# Editing an antibody Fv against a Sutterella PIN-family protein

The target was a putative toxin-antitoxin system toxin component of the PIN family from Sutterella, possibly a single domain of it. Its site comprised an aromatic patch at Phe39, Phe40 and Trp41, followed by Lys42; a stretch from Pro77 to Ser82; and a helical face bearing Glu84, Ala85, Ala88, Ile89 and His92.

Target sequence: MISPRLHAAAAELASRTIPGEGFQTPHIVLDTHIVMECFFWKDGKAMPLKAAIESGRIRLAASRDAFLELAGVLSRPQFGLSEEAVEAILRHTAQFSDFASPELLESAAEGISVRCRDPEDQKFLTLAGAAKARALVTRDRLLFKATKKMRRAGIEPASPESLPEILPDLFGG

Starting Fv: VH: EVQLQQSGVELVRAGSSVKMSCKASGYTFTNYLWNWVKQRPGQGLEWIGYNLLGFSVTTYNEKFKGKTTLTVDKSSNTAYMQLRSLTSEDSAVYFCARYVVNEEGVLTNYWGQGTTLTVSS VL: DIQMTQIPSSLSASLGDRVSISCRASQDIEDTLNWYQQKPDGTIKLLIYFASDLASGVPSRFSGSGSGTDYSLTISNLEQEDIATYFCQQLVRHPLTFGGGTKLEIK

A model of the two together, with the target as the first chain:
Amino acid sequence: MISPRLHAAAAELASRTIPGEGFQTPHIVLDTHIVMECFFWKDGKAMPLKAAIESGRIRLAASRDAFLELAGVLSRPQFGLSEEAVEAILRHTAQFSDFASPELLESAAEGISVRCRDPEDQKFLTLAGAAKARALVTRDRLLFKATKKMRRAGIEPASPESLPEILPDLFGG
Amino acid sequence: EVQLQQSGVELVRAGSSVKMSCKASGYTFTNYLWNWVKQRPGQGLEWIGYNLLGFSVTTYNEKFKGKTTLTVDKSSNTAYMQLRSLTSEDSAVYFCARYVVNEEGVLTNYWGQGTTLTVSS
Amino acid sequence: DIQMTQIPSSLSASLGDRVSISCRASQDIEDTLNWYQQKPDGTIKLLIYFASDLASGVPSRFSGSGSGTDYSLTISNLEQEDIATYFCQQLVRHPLTFGGGTKLEIK
């Protein structure tokens, strides 16, 4: 449950979509926790990934629903963040993101055969398919159980630590 | 392990301003909330506000808006608090504190040793 | 603003005692409450976060409990090093207010 201000901010950021052909630069999808590892709290394990994103070598594929989830997690009271602070993190993340249109996401959702147990995580699989993302970066063990189906769809599941080994071309190797 | 080193004791005249510092060591630059807290003699703790490092966001307790300015110098890993139009009510110990939540949701705090400010008339 | 009320304001106890300190919020803070210890030399550290979770390196004789508006910090088997002032803080709404503190002394 997020404030109207944050809901409006996520909608505004997600309104500037690109078509499927526009996903030309290597794109990856981060689940919400990986976004937080990269941009909210310090985690040395995610620093190479953060550097690759901030340099422009890798772009994030994003959606309105992914940004709404990010806003909700950042709004948890234990983080002590004001609405202004949460919005700033959303806008920072959006700088590195290209948003898939609702039409593209709906088409990808109908075509995707990979389903995860957690329906809240399904949006990241759909987004990865829509953007033809090189990887879906996560630490969720249930997503890794679908590795074979994800690979058939062209989506490589990875952790922040494994991604440079799996896709070294994204890291200058 | 993060350590926060605050500037030394300040003795200043009423009506003037003062700027105190809080220098962080032991990290790279992804720390998040740098809080400032006031403690008057024999009184409890009062939250002043924080900087959200890396995002150019400063959030103040409304009570301290206009009295304080909170800034961060990224290159020196130093946070600053400026107090203006000083009165005897500003005589206090001022703490900086960094509030951090790791990827596992565990809250960790790091506190400076405090800066004592005495405002003389 | 959420008002945080600590009771008692001061407390005298003997070594080995079990003591409890109360913190009441003016509205539901959803367990989003920290406890801090301020030693006589002025240094401050976190003891408890999320009402009941023990911070790293804090002895297990410290514990937190409560829900809604009513919370407590309990120290079992009181030791000399526990002489301090204890503060609660809510983090659910800005401003992030503290309780008034409880000064603990050993008789």

Every structure and binding outcome here was computed, and none was measured. H: and L: mark the antibody's heavy and light chains, each numbered sequentially, and unprefixed residues belong to the target. Each step was made on the incumbent, the best design up to then.

## Step 1: H:Val101Ser

H:Val101Ser left predicted affinity essentially unchanged, and the starting design stayed. In CDR-H3, serine kept valine's contact with Phe79 and added a backbone hydrogen bond to Trp41. Meanwhile H:Tyr32 lost its Phe39 contact and its bond to the Phe40 backbone, so gains and losses may have cancelled.

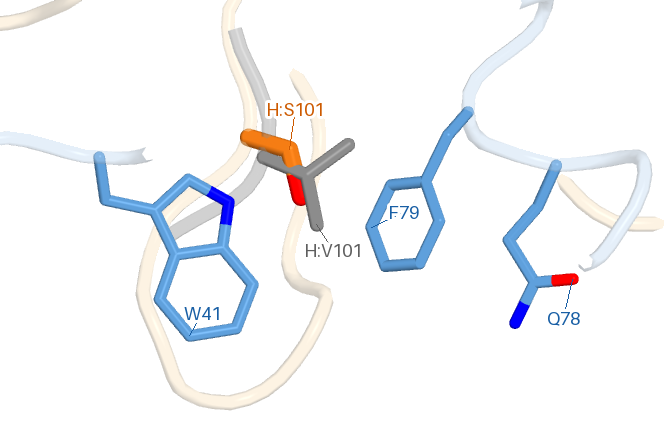
H:Val101Ser near Trp41, Gln78 and Phe79, with the old side chain gray, the new one orange and target residues blue. Throughout, dashed lines are the polar contacts of just the one model drawn; only those that persist from model to model count as bonds in the text.

## Step 2: H:Tyr50Gly, L:Phe50Gly, L:Leu91Glu

With H:Tyr50Gly, L:Phe50Gly and L:Leu91Glu, the Fv was predicted to bind far more weakly, and it could not be placed reliably. H:Tyr50 in CDR-H2 had hydrogen-bonded to the Gly80 and Ser82 backbone, L:Phe50 had rested against Gln78, and L:Leu91 had only grazed the target. Removing both rings probably stripped away support along this stretch.

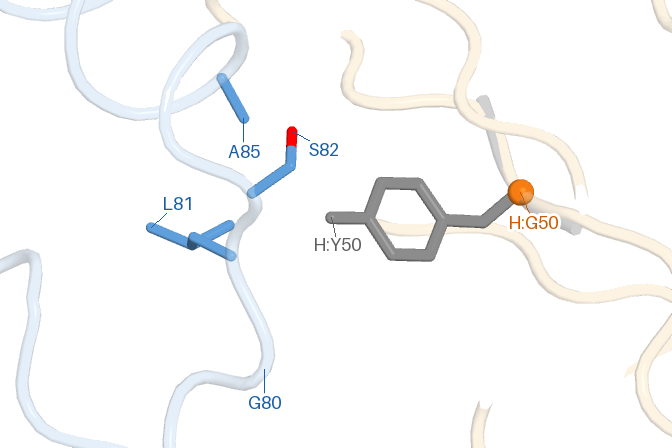
H:Tyr50Gly laid onto the incumbent's pose, with Gly80, Leu81, Ser82 and Ala85.

## Step 3: H:Thr28Val, H:Tyr50Val, H:Phe55Tyr

Predicted affinity was much lower after H:Thr28Val, H:Tyr50Val and H:Phe55Tyr, with no dependable pose. H:Thr28 had made no lasting contact, and tyrosine preserved the ring that H:Phe55 laid against Ala88, Ile89 and His92. Suspicion fell on H:Val50, whose side chain could not hydrogen-bond.

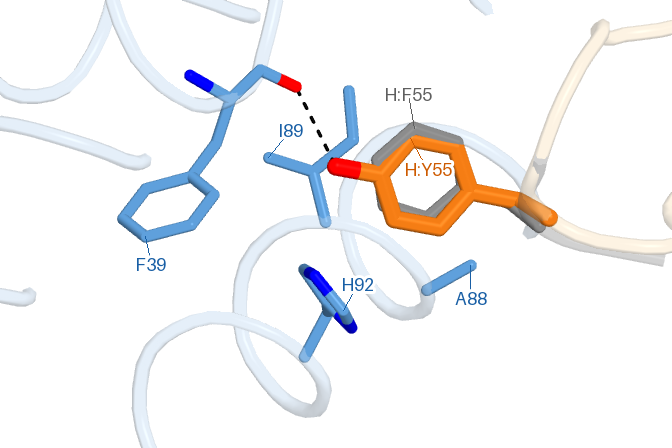
H:Phe55Tyr with Phe39, Ala88, Ile89 and His92.

## Step 4: H:Leu33Trp, H:Tyr50Ser, H:Glu103Trp

H:Leu33Trp, H:Tyr50Ser and H:Glu103Trp gave a far lower predicted affinity and an uncertain pose. Serine's hydroxyl was probably too close to the main chain to replace tyrosine's. Tryptophan might have crowded Leu81, which H:Leu33 had touched, and the other tryptophan ruled out H:Glu103's salt bridge to Arg139.

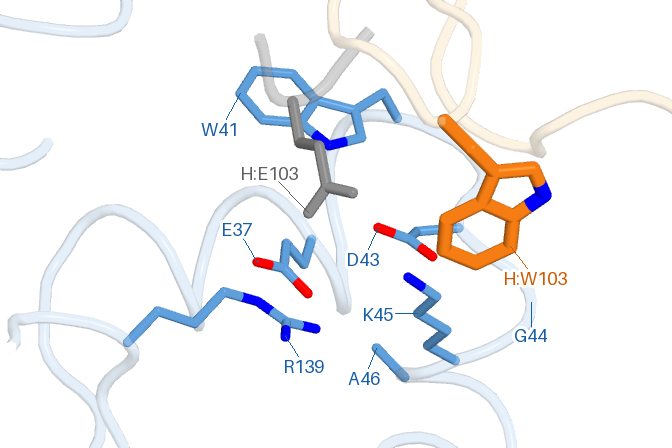
H:Glu103Trp laid onto the incumbent's pose, with target residues including Glu37, Trp41, Asp43 and Arg139.

## Step 5: H:Leu33Ile, L:Thr32Phe, L:His94Phe

The variant with H:Leu33Ile, L:Thr32Phe and L:His94Phe was predicted to bind much more weakly. The original residues had met Leu81, Pro77 and the Gly80 to Ser82 loop, respectively, with the histidine bonding to the Gly80 backbone. Altered branching or added bulk may have spoiled the fit, but no reliable pose showed where.

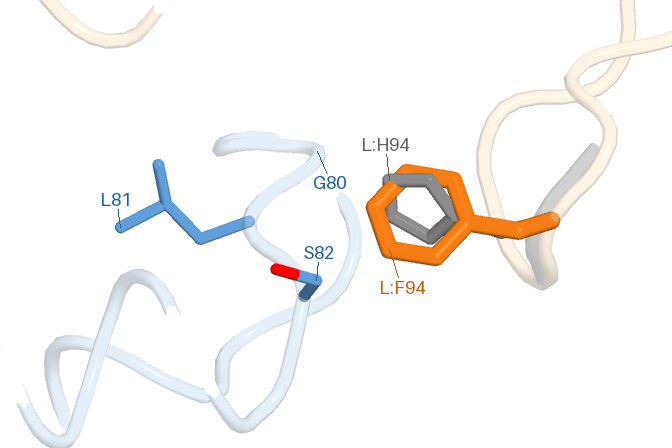
L:His94Phe laid onto the incumbent's pose, with Gly80, Leu81 and Ser82.

## Step 6: H:Tyr32Glu, H:Leu33Ala, H:Phe55Ile

Predicted affinity fell steeply with H:Tyr32Glu, H:Leu33Ala and H:Phe55Ile, and the binding mode was unresolved. H:Tyr32 in CDR-H1 had covered the aromatic patch and hydrogen-bonded to the backbone from Phe40 to Lys42. Glutamate seemed a poor match for those rings, while the other edits reduced the surface facing Leu81 and the helix.

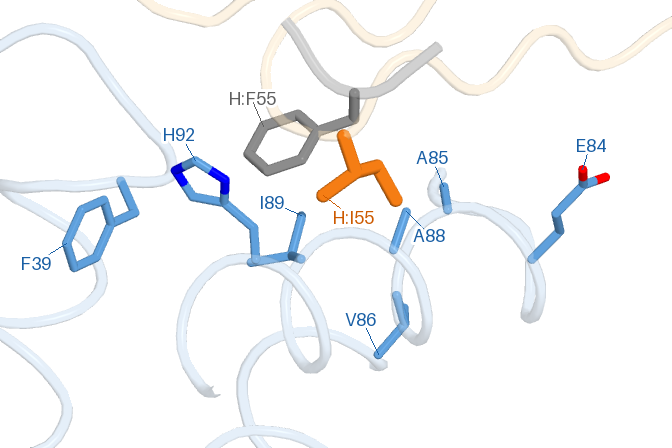
H:Phe55Ile laid onto the incumbent's pose, with target residues including Phe39, Ala88, Ile89 and His92.

## Step 7: H:Asn102Tyr

H:Asn102Tyr alone lowered predicted affinity. The asparagine had merely brushed Trp41, and the variant had no trustworthy pose, so the contacts did not explain the loss.

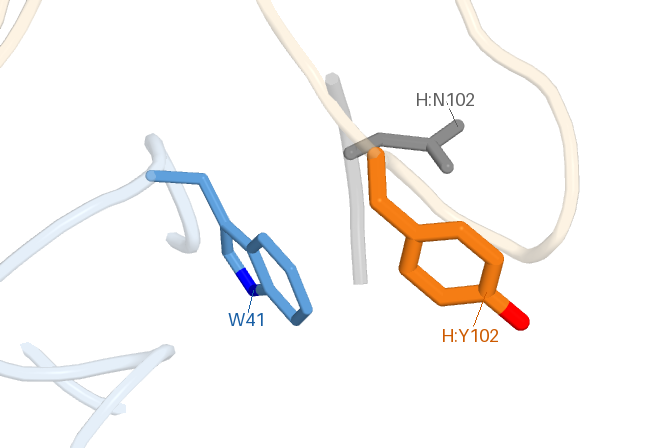
H:Asn102Tyr beside Trp41.

## Step 8: H:Thr28Gln, H:Tyr50Phe, H:Thr59Ser

Together, H:Thr28Gln, H:Tyr50Phe and H:Thr59Ser were predicted to bind more weakly, again without a secure pose. Phenylalanine lacked the hydroxyl that had reached the Gly80 and Ser82 backbone, whereas serine could in principle keep H:Thr59's bond to Ser82. The loss was milder than in earlier variants at H:50, hinting that the ring itself helped, though the accompanying edits differed.

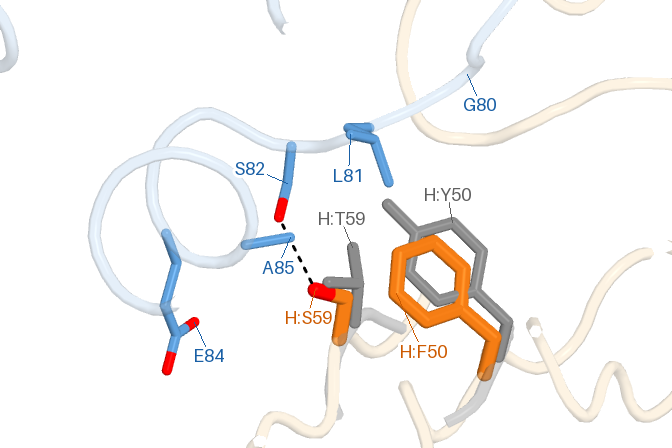
H:Tyr50Phe and H:Thr59Ser with Gly80, Leu81, Ser82, Glu84 and Ala85.

## Step 9: H:Thr28Gln, H:Tyr32His, H:Val57Pro

After H:Thr28Gln, H:Tyr32His and H:Val57Pro, predicted affinity was far lower and the placement doubtful. Histidine offered the aromatic patch a shorter, more polar ring. Proline may also have distorted CDR-H2 where valine had lain against Glu84 and Ala85.

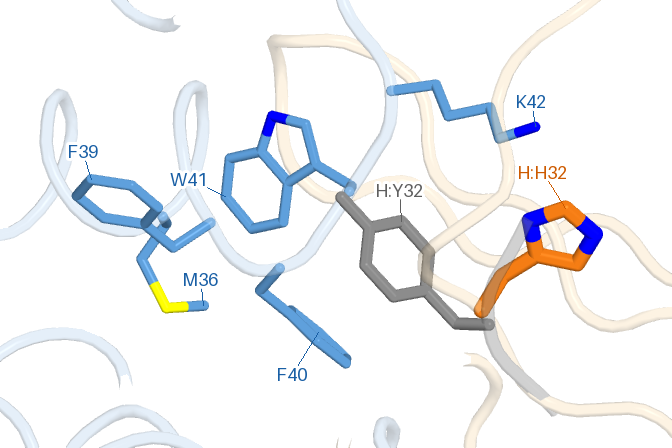
H:Tyr32His with Met36, Phe39, Phe40, Trp41 and Lys42.

## Step 10: L:Thr32Leu

With L:Thr32Leu, the Fv was predicted to bind far more tightly and became the incumbent. In CDR-L1, threonine had touched only Pro77, while leucine reached Gln78 too. A longer aliphatic side chain plausibly suited the proline ring and glutamine's methylenes.

The heavy chain's contacts also shifted. H:Asn31 gained hydrogen bonds to the Phe39 and Phe40 backbone and a contact with Lys42, as H:Tyr32 let go of both phenylalanines. The benefit may therefore have included a reseating of the Fv.

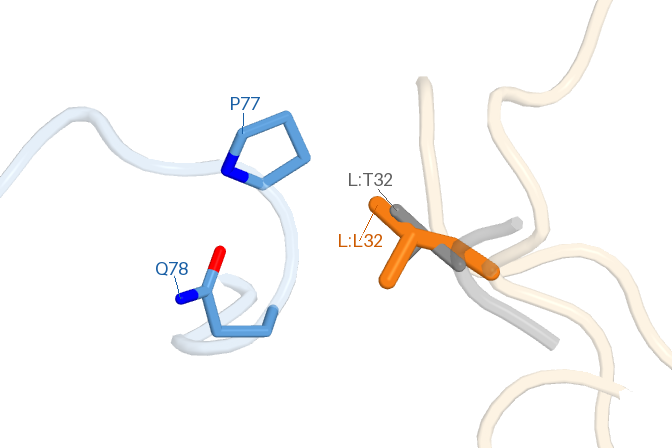
L:Thr32Leu with Pro77 and Gln78.

## Step 11: H:Phe55Tyr, H:Glu103Arg, L:Val92Ala

H:Phe55Tyr, H:Glu103Arg and L:Val92Ala raised predicted affinity, and all were carried forward. Tyrosine kept the helix contacts and added a hydrogen bond to the Phe39 backbone, which made it a less likely culprit in step 3. Glutamate had sat near the like charges of Glu37 and Asp43; arginine formed salt bridges with them and stayed against Trp41, though it now had Arg139 nearby. Alanine loosened the contact with Pro77. The new polar interactions plausibly drove the gain, but no edit was isolated.

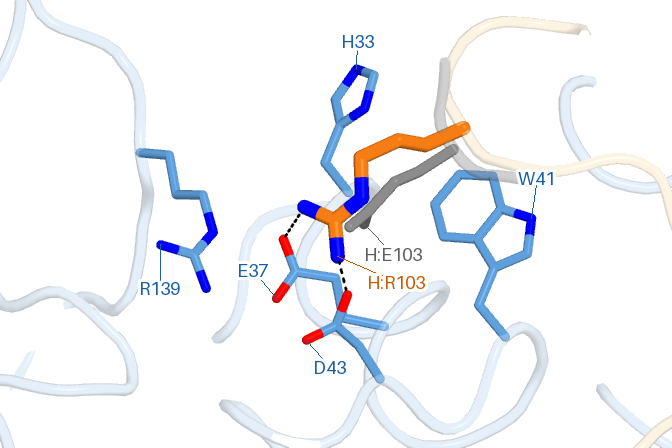
H:Glu103Arg with His33, Glu37, Trp41, Asp43 and Arg139.

## Step 12: H:Leu52Phe, H:Asn102Leu, L:Phe50Tyr

The combination of H:Leu52Phe, H:Asn102Leu and L:Phe50Tyr was predicted to bind more weakly. H:Phe52 added Phe40 to leucine's contacts with Leu81, Ala85 and Ile89. H:Leu102 still only skimmed Trp41, L:Tyr50 stayed on Gln78, and H:Asn31 lost a hydrogen bond to Lys42. These changes gave no clear cause, although both variants replacing H:Asn102 had now lost ground.

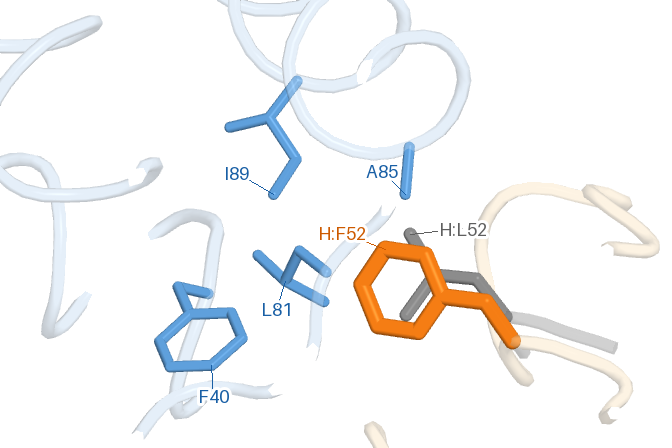
H:Leu52Phe with Phe40, Leu81, Ala85 and Ile89.

## Step 13: H:Leu33Asn, H:Val57Ile, L:Leu91Phe

Predicted affinity dropped sharply with H:Leu33Asn, H:Val57Ile and L:Leu91Phe. H:Ile57 extended to Ala88 and L:Phe91 reached Gln78, but H:Asn33 made only glancing contact where leucine had sat against Gly80, and H:Leu52 lost Ile89. The larger side chains may have displaced their neighbors, or asparagine may have been too small and polar.

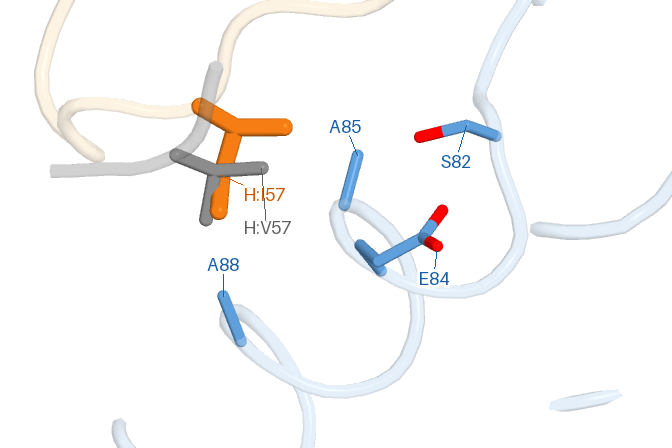
H:Val57Ile with Ser82, Glu84, Ala85 and Ala88.

## Step 14: H:Thr30Arg, L:Ile29Val, L:His94Phe

Carrying H:Thr30Arg, L:Ile29Val and L:His94Phe, the Fv was predicted to bind more tightly and replaced the incumbent. H:Arg30 scarcely reached Lys42, and L:29 remained out of steady contact. In CDR-L3, phenylalanine gave up histidine's bond to Gly80 but covered Leu81 as well as Ser82, a plausible hydrophobic gain. Its presence in step 5 as well suggested that the companion edits or background had mattered there.

Elsewhere, H:Tyr50 settled against Gly80, H:Asn31 traded its Lys42 bond for contact with Trp41, and H:Val101 left Phe79 and its Trp41 backbone bond for Phe40.

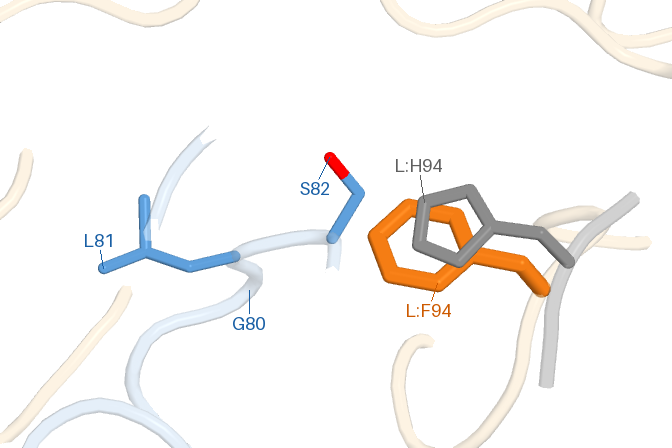
L:His94Phe with Gly80, Leu81 and Ser82.

## Step 15: H:Val101Ser

On this incumbent, H:Val101Ser lowered predicted affinity and was not kept. Valine now leaned on Phe40, which serine only grazed, along with Trp41 and Phe79. In step 1, serine had retained the packing contact and gained a hydrogen bond, so the edit's cost apparently depended on how CDR-H3 was seated.

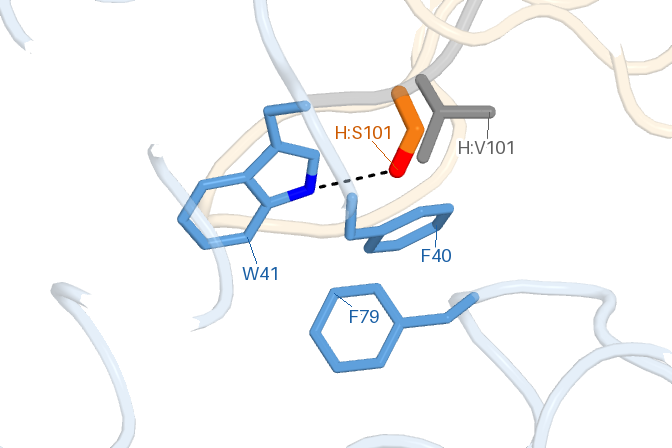
H:Val101Ser with Phe40, Trp41 and Phe79.

## The final design

The step 14 design was the best overall, with a confidently modelled interface and a far higher predicted affinity than the start. It carried H:Thr30Arg, H:Phe55Tyr, H:Glu103Arg, L:Ile29Val, L:Thr32Leu, L:Val92Ala and L:His94Phe.

Final Fv: VH: EVQLQQSGVELVRAGSSVKMSCKASGYTFRNYLWNWVKQRPGQGLEWIGYNLLGYSVTTYNEKFKGKTTLTVDKSSNTAYMQLRSLTSEDSAVYFCARYVVNREGVLTNYWGQGTTLTVSS VL: DIQMTQIPSSLSASLGDRVSISCRASQDVEDLLNWYQQKPDGTIKLLIYFASDLASGVPSRFSGSGSGTDYSLTISNLEQEDIATYFCQQLARFPLTFGGGTKLEIK

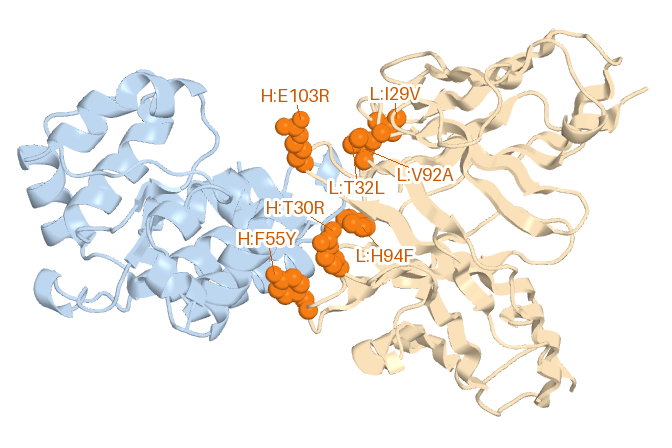
The final complex, with the target pale blue, the binder pale orange and side chains differing from the start as orange spheres.

## What this target wanted from a binder

Along Pro77 to Ser82, the predictions favored hydrophobic cover combined with hydrogen bonds. Leucine at L:32 was the clearest single gain. L:Phe94 covered Leu81 and Ser82, H:Tyr50 bonded to the loop backbone, H:Thr59 to Ser82, and H:Val106 met Phe79 and paired backbones with Gln78.

On the helix, the favored arrangement was aliphatic H:Leu52 and H:Val57, with H:Tyr55 also reaching the Phe39 backbone. Around the aromatic patch, it was a small hydrophobe at H:101 against Phe40, H:Asn31 and H:Arg103 against Trp41, and the H:Leu53 backbone bonded to Lys42. Arginine seemed to suit the acidic neighborhood, although its salt bridges were not evident in the final interface.

The predictions argued against tyrosine at H:102 and, in the final setting, serine at H:101. They also disfavored every variant replacing H:Tyr50, H:Leu33 or H:Tyr32, though those edits always came in combination.